The target is an ImmA/IrrE family metallo-endopeptidase from Paenibacillus.

Target sequence: MDKFIQKIVRKHRTNCPFSLAARLNITITYEDLGQTTNGFFCRRLRRNYIVLHYDAPYQQQRFTCAHEIGHFFFDKGTSYFMLEQNTLQLPAKFEHRANRFAVHLLSFGNQIEPGETITEFCLKHGIPINMHRYLEYFFPVQNKAFF

Starting binder: GFEVSIKNKGSKKPIQAIFTMPLDDGKKTLKVLMKIAKETSDEEQKEVVEEMQEKIDDAYEKADELEAQGKELEVEIYIDKDGNVVALTVKEIN

Predicted starting complex, target first:
């Protein structure tokens, strides 16, 4: 993930998800998605869309945008295994990859500082606290996470 | 429990995504998905999209009647690899 993120950030000269989406020719729209949906990625024929819930907090919209760009890069119609009735295994795998992409994009160029907790690092970079699992490469060999 | 399903019988593409959400959120999400489908479709594709829209409207008319009776409902939205809404399942929440 880190080498891929470095390549993308250097090519496009940004780690901002909104700027990155624009440079990838992804259309961002803001819509009322109700109470439970923060956003989604939609590929329709030759066009790519990120739809964000219009009334979500900025940091949530930003993380959601980064997450959906992960789907743009990694989930290019490899649904060959989705013919089974139970697709939970495949969707969960793709969601983990998109979350890892978003966390690594948003934290690019930053490392946890001495005395900084993981919670403080996530808050500083607009990363939801429950996404801390995707920062495992930033932890020292002590394997300690502070909340 | 109550369950109603609609399907686009013409679709043979694999399923890309399944979205599960409360009934009202599903109505809003479907509105966006169908708007994108209409905007990106040619004349033949628009006929298929409008047929699916009619089925969605019929399913929600029935679901709204059940919700008025105090039932709590959720919807599953099935999207194929081309971004088409191809199936809808309305279920009562246990």
């Amino acid at each position: 993930m880190d080498k891929f993120i470095q390549k993308i950030v250097r090519k496009h000269r940004t780690n901002c998800p909104f700027s990155l989406a624009a440079r990838l020719n992804i259309t961002i729209t803001y819509e009322d998605l109700g109470q439970t949906t923060n956003g989604f990625f939609c590929r329709r024929l030759r066009r790519n869309y990120i739809v964000l819930h219009y009334d979500a907090p900025y940091q949530q919209q930003r993380f959601t945008c980064a997450h959906e760009i992960g789907h743009f890069f990694f989930d290019k119609g490899t649904s060959y295994f989705m013919l089974e009735q139970n697709t939970l295994q495949l969707p969960a795998k793709f969601e983990h990859r998109a979350n890892r992409f978003a966390v690594h994009l948003l934290s690019f160029g930053n490392q946890i500082e001495p005395g900084e907790t993981i919670t403080e690092f996530c808050l500083k970079h607009g990363i939801p606290i429950n996404m801390h699992r995707y920062l495992e490469y930033f932890f020292p060999v002590q394997n300690k996470a502070f909340f | 429990g109550f369950e109603v399903s609609i399907k686009n019988k013409g679709s043979k593409k694999p399923i890309q995504a399944i979205f599960t959400m409360p009934l009202d959120d599903g109505k809003k999400t479907l509105k966006v998905l169908m708007k994108i489908a209409k905007e990106t479709s040619d004349e033949e594709q628009k006929e298929v999209v409008e047929e699916m829209q009619e089925k969605i409207d019929d399913a929600y008319e029935k679901a709204d009647e059940l919700e008025a009776q105090g039932k709590e409902l959720e919807v599953e939205i099935y999207i194929d690899k081309d971004g088409n809404v191809v199936a809808l399942t309305v279920k009562e929440i246990n």

All structures and effects on binding here are computed, not measured, and may be mistaken.

What happens when the binder has glutamine in place of Pro22 and phenylalanine in place of Leu33?

Predicted affinity decreases sharply, so the starting design stays. In that design, Pro22 on the second strand touches target Thr36, and Leu33 on the first helix meets target Phe40. The mutant cannot be placed reliably on the target, and neither mutation can be blamed alone.

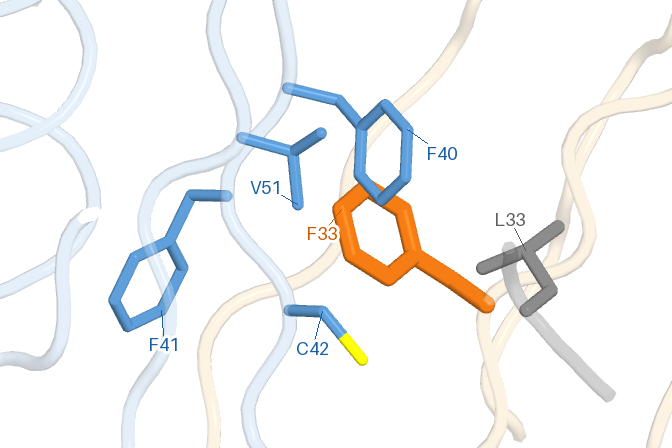
Phenylalanine in place of Leu33, overlaid on the earlier pose near target Phe40, Cys42 and Val51, with the old side chain gray, the new orange and target residues blue. The close-ups each come from a single predicted structure, whose polar contacts are dashed; some don't hold up in repeat predictions, and the text doesn't count them.

How does the starting design fare with tyrosine in place of Lys7 and valine in place of Ala37?

This mutant is a better predicted binder and becomes the best design so far. On the helix, Ala37 only grazes target Arg44, whereas the larger valine rests against it. Loop position 7 has no lasting contact either way, making valine the likelier contributor, though it is not tested alone.

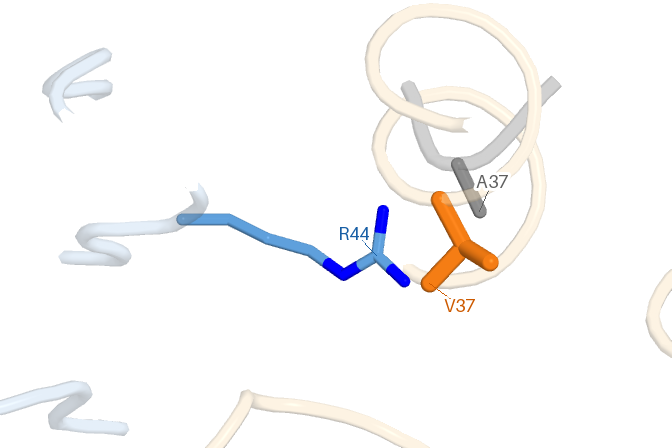
Valine in place of Ala37, beside target Arg44.

What does isoleucine in place of Thr29 do?

It is predicted to stabilize the complex and is kept. At this helix position, threonine skims target Leu33, Thr37 and Met82, while isoleucine settles against target Leu33, Thr37 and Leu83. Trading a hydroxyl for more hydrocarbon probably suits this largely nonpolar patch.

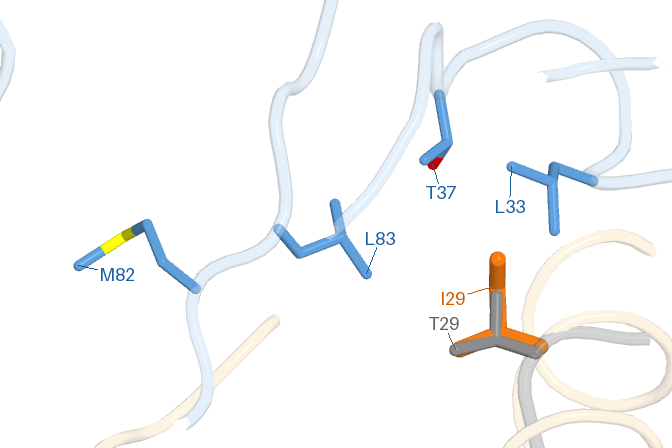
Isoleucine in place of Thr29, among target Leu33, Thr37, Met82 and Leu83.

What follows from leucine in place of Phe19 and lysine in place of Asn84?

The mutant scores below the best design so far and is dropped. Phe19, on the second strand, lies against target Phe81, Met82 and Leu83, but leucine only brushes target Gln89. Lysine loses the loop's hydrogen bond from Asn84 to target Arg44 and brings like charges together. Either change could be responsible.

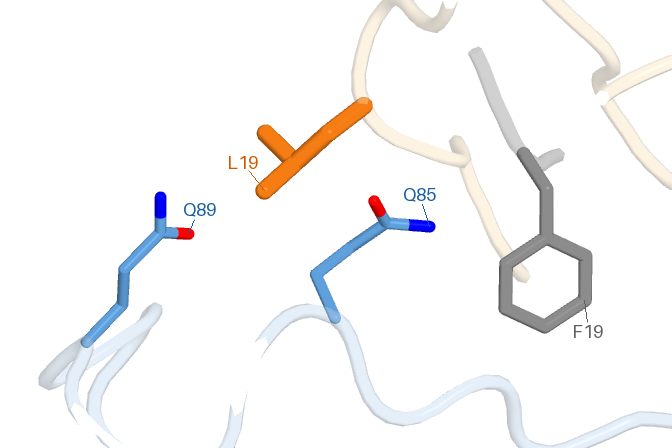
Leucine in place of Phe19 near target Gln85 and Gln89, with the old binder overlaid on the new pose.

How does the helix take histidine in place of Lys28 and tryptophan in place of Thr40?

The pair is expected to hurt and is not kept. Histidine still touches target Asp32 but lacks lysine's salt bridge to it. Tryptophan gains a hydrogen bond to target Tyr49 while giving up threonine's to target Arg44. The new contacts apparently do not repay the lost ones.

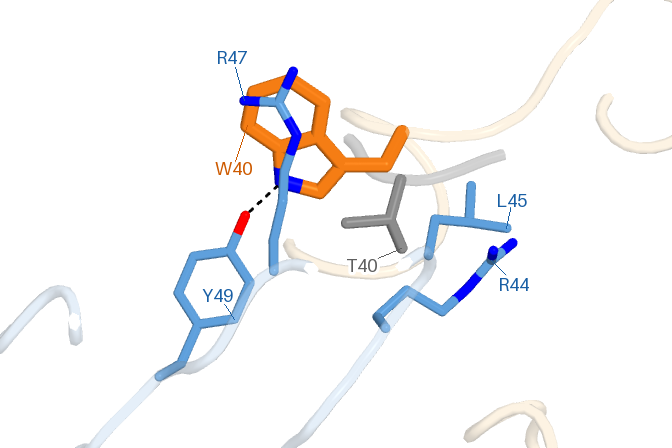
Tryptophan in place of Thr40, with target Arg44, Leu45, Arg47 and Tyr49.

What is the effect of lysine in place of Val32?

The mutant is a far poorer predicted binder and is discarded. On the helix, valine nestles against target Glu31, Phe40 and Val51. Lysine keeps these neighbors and adds a salt bridge to Glu31 and a hydrogen bond to target Thr29, but the binder shifts, and its Gln16 and Phe19 lose contacts. A long, charged side chain probably fits this partly nonpolar site badly.

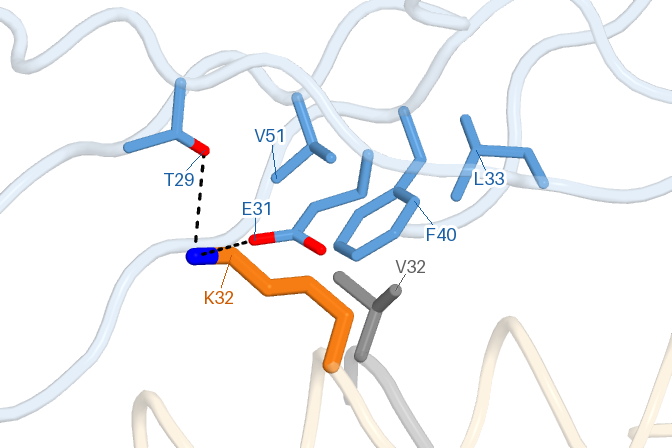
Lysine in place of Val32, with target Thr29, Glu31, Phe40 and Val51.

And what of arginine in place of the binder's Leu33, next along the helix?

It is predicted to destabilize the complex greatly, so leucine stays. In the best design so far, leucine touches target Phe81. The mutant has no dependable modelled pose, but the cost of burying a charge by an aromatic surface is a plausible cause.

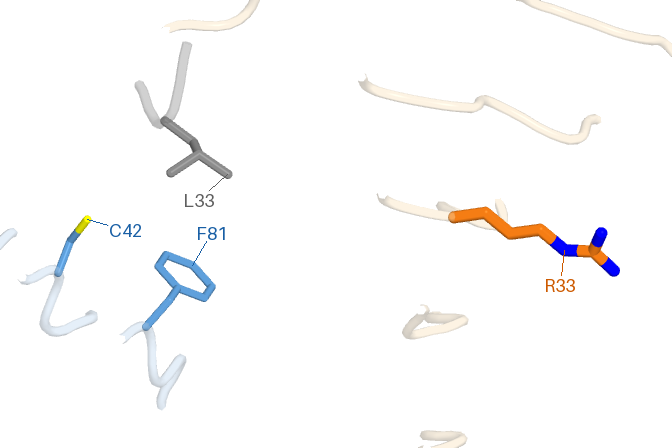
Arginine in place of Leu33, overlaid on the earlier pose near target Cys42 and Phe81.

Where do valine in place of Glu39 and tyrosine in place of Thr40 lead?

Predicted affinity decreases, and neither helix mutation is retained. Valine cannot make the hydrogen bond that Glu39 forms with target Tyr49. Tyrosine merely grazes target Leu45, whereas threonine bonds to target Arg44 and touches Arg47 and Tyr49. Both aromatic replacements at position 40 lose the Arg44 bond, though each comes with a second mutation.

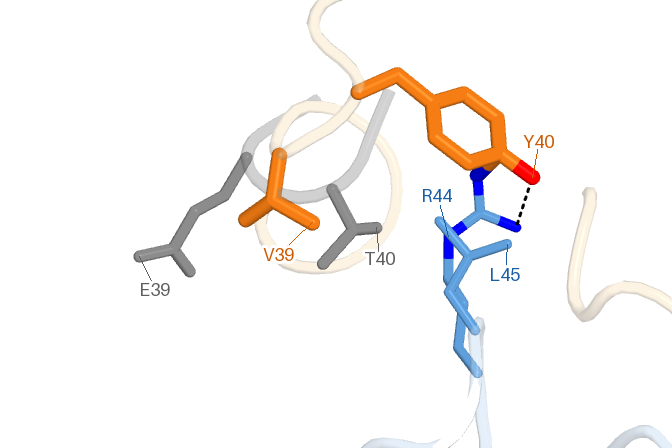
Tyrosine in place of Thr40 and valine in place of Glu39, with target Arg44 and Leu45 and the old binder overlaid on the new pose.

What changes with glutamate in place of Lys35 and aspartate in place of Glu39?

Predicted affinity is about the same, and the best design so far stands. The helix loses both its salt bridge to target Glu31 and its hydrogen bond to target Tyr49. These links seem to add little, perhaps because water competes for such polar groups.

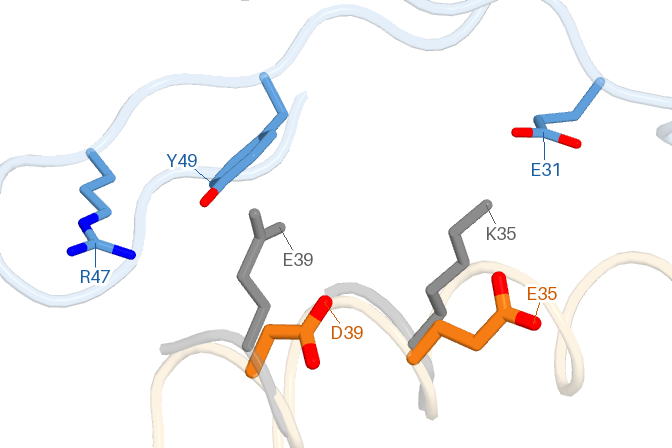
Aspartate in place of Glu39 and glutamate in place of Lys35, with target Glu31, Arg47 and Tyr49.

How does a mutant with tryptophan in place of Ile29 and lysine in place of Ile79 compare?

It scores far below the best design so far and is set aside. Tryptophan leaves isoleucine's patch of target Leu33, Thr37 and Leu83 for Phe40, and the binder shifts. On the third strand, lysine loses the contact Ile79 makes with target Phe81. Excess bulk, lost nonpolar contact or both may be at fault.

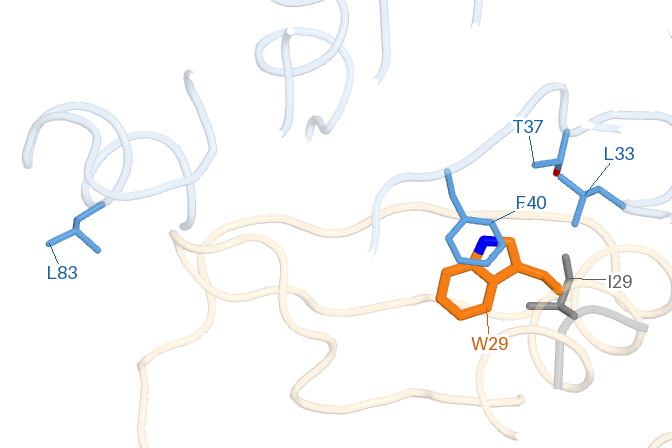
Tryptophan in place of Ile29, with target Leu33, Thr37, Phe40 and Leu83.

What comes of tryptophan in place of Ile36 and glutamine in place of Asp82?

The result is a poorer predicted binder, which is not carried forward. Helix position 36 trades target Phe40 and Tyr49 for Cys42 and Arg44, while the binder's Val37 loses touch with Arg44, possibly crowded out. Loop position 82 also loses its backbone hydrogen bond to that arginine.

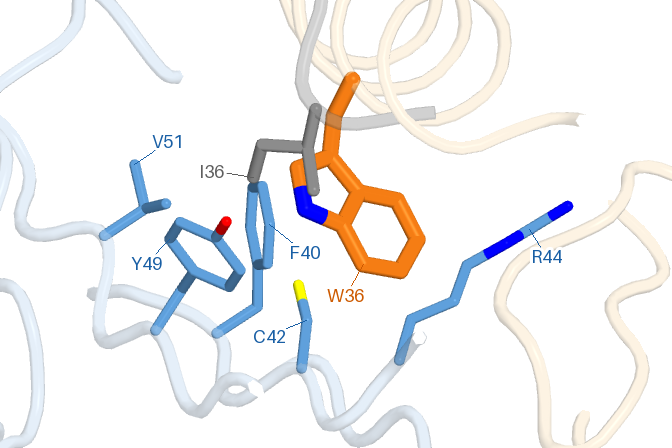
Tryptophan in place of Ile36, with target Phe40, Cys42, Arg44 and Tyr49.

What if leucine in place of Phe19 comes with serine in place of Gly83?

The mutant scores about level with the best design so far and is not adopted. Leucine touches target Phe81 and Gln89 but gives up Met82 and Leu83. In the loop, where glycine hardly reaches target Ser79, serine hydrogen-bonds to it and to the target's Arg43 backbone, and leans on Arg44. Either leucine costs little or serine compensates.

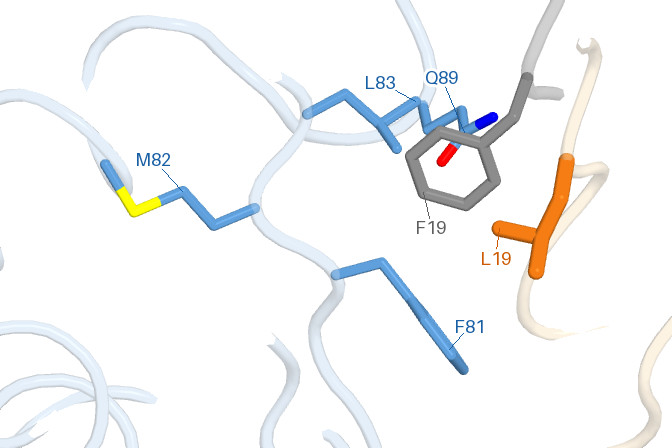
Leucine in place of Phe19, with target Phe81, Met82, Leu83 and Gln89.

What do phenylalanine in place of Ser5 and glutamine in place of Asn8 do?

Together they are expected to help, and both are kept. Neither position 5, on the first strand, nor position 8, in a loop, holds a consistent target contact before or after. The binder's Leu33 gains contact with target Phe40, but it also does so in some poorer mutants, so the contacts do not explain this result.

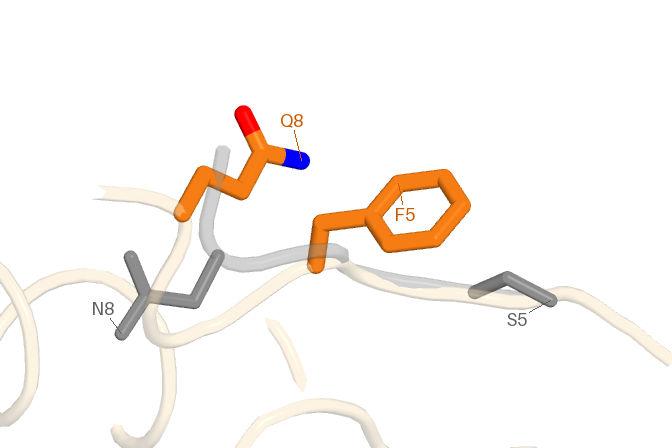
Phenylalanine in place of Ser5 and glutamine in place of Asn8, with the old binder overlaid on the new pose and no target residue near enough to draw.

How do leucine in place of Met21 and serine in place of Val32 affect the complex?

They are predicted to destabilize it and are left out. Position 21, on the second strand, only skims the target with either residue. Serine keeps target Glu31 and Phe40 but loses Val51, and the binder's Leu33 parts from Phe40. Serine may be too small and polar for this site.

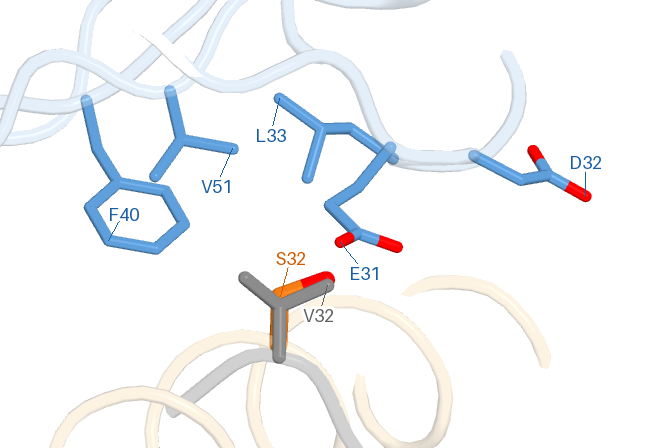
Serine in place of Val32, with target Glu31, Phe40 and Val51.

What happens with glutamate in place of Gln16?

Predicted affinity decreases steeply, so glutamine remains. From the second strand, Gln16 lies against target Tyr80, whereas glutamate just brushes target Phe94. The binder shifts, and its Pro22, Leu33 and Val37 lose contacts. Since the two side chains are nearly the same shape, the new charge is the likely cause.

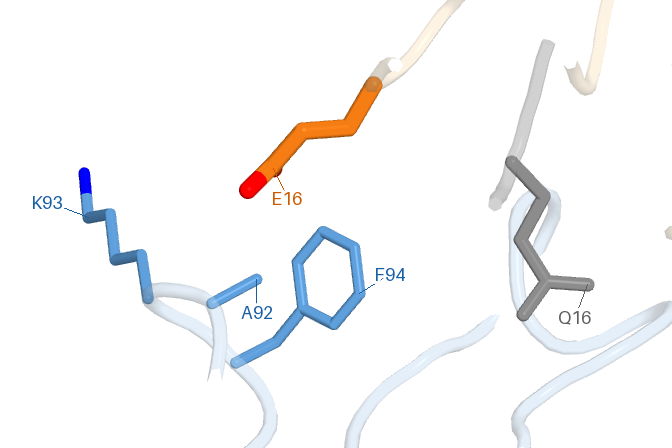
Glutamate in place of Gln16 near target Ala92, Lys93 and Phe94, with the old binder overlaid on the new pose.

The best design overall has phenylalanine in place of Ser5, tyrosine in place of Lys7, glutamine in place of Asn8, isoleucine in place of Thr29 and valine in place of Ala37. It is a far better predicted binder than the start, and its interface is modelled with confidence.

Final sequence: GFEVFIYQKGSKKPIQAIFTMPLDDGKKILKVLMKIVKETSDEEQKEVVEEMQEKIDDAYEKADELEAQGKELEVEIYIDKDGNVVALTVKEIN

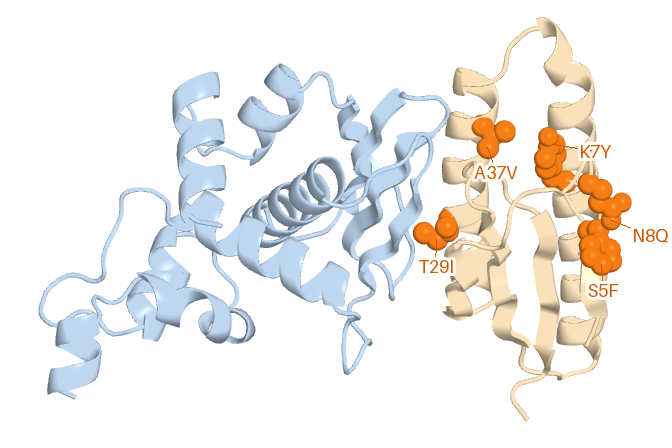
The final complex, with the target pale blue, the binder pale orange and the side chains that differ from the start as orange spheres.

The predictions favor a binder helix with medium-sized nonpolar side chains facing this target. Ile29 meets target Leu33 and Thr37, and is the only gain traced to a single mutation. The binder's Val32 and Leu33 cover target Phe40, Ile36 meets target Cys42 and Tyr49, and Val37 rests on target Arg44. On the second strand, the predictions favor neutral Gln16 against target Tyr80, with Pro22 retained beside target Thr36.

Polar contacts flank this core. The binder's Asp25 hydrogen-bonds to target Gln35 and Thr36, Lys28 pairs with target Asp32, and the small polar Thr40, Ser41 and Asn84 all bond to target Arg44. The links made by Lys35 and Glu39 appear dispensable.

Above all, the predictions argue against positive charge at binder positions 32 and 33 and negative charge at 16. Less certainly, since the evidence comes from paired mutations, they also disfavor serine at 32 and bulky aromatic rings at 29, 33, 36 and 40.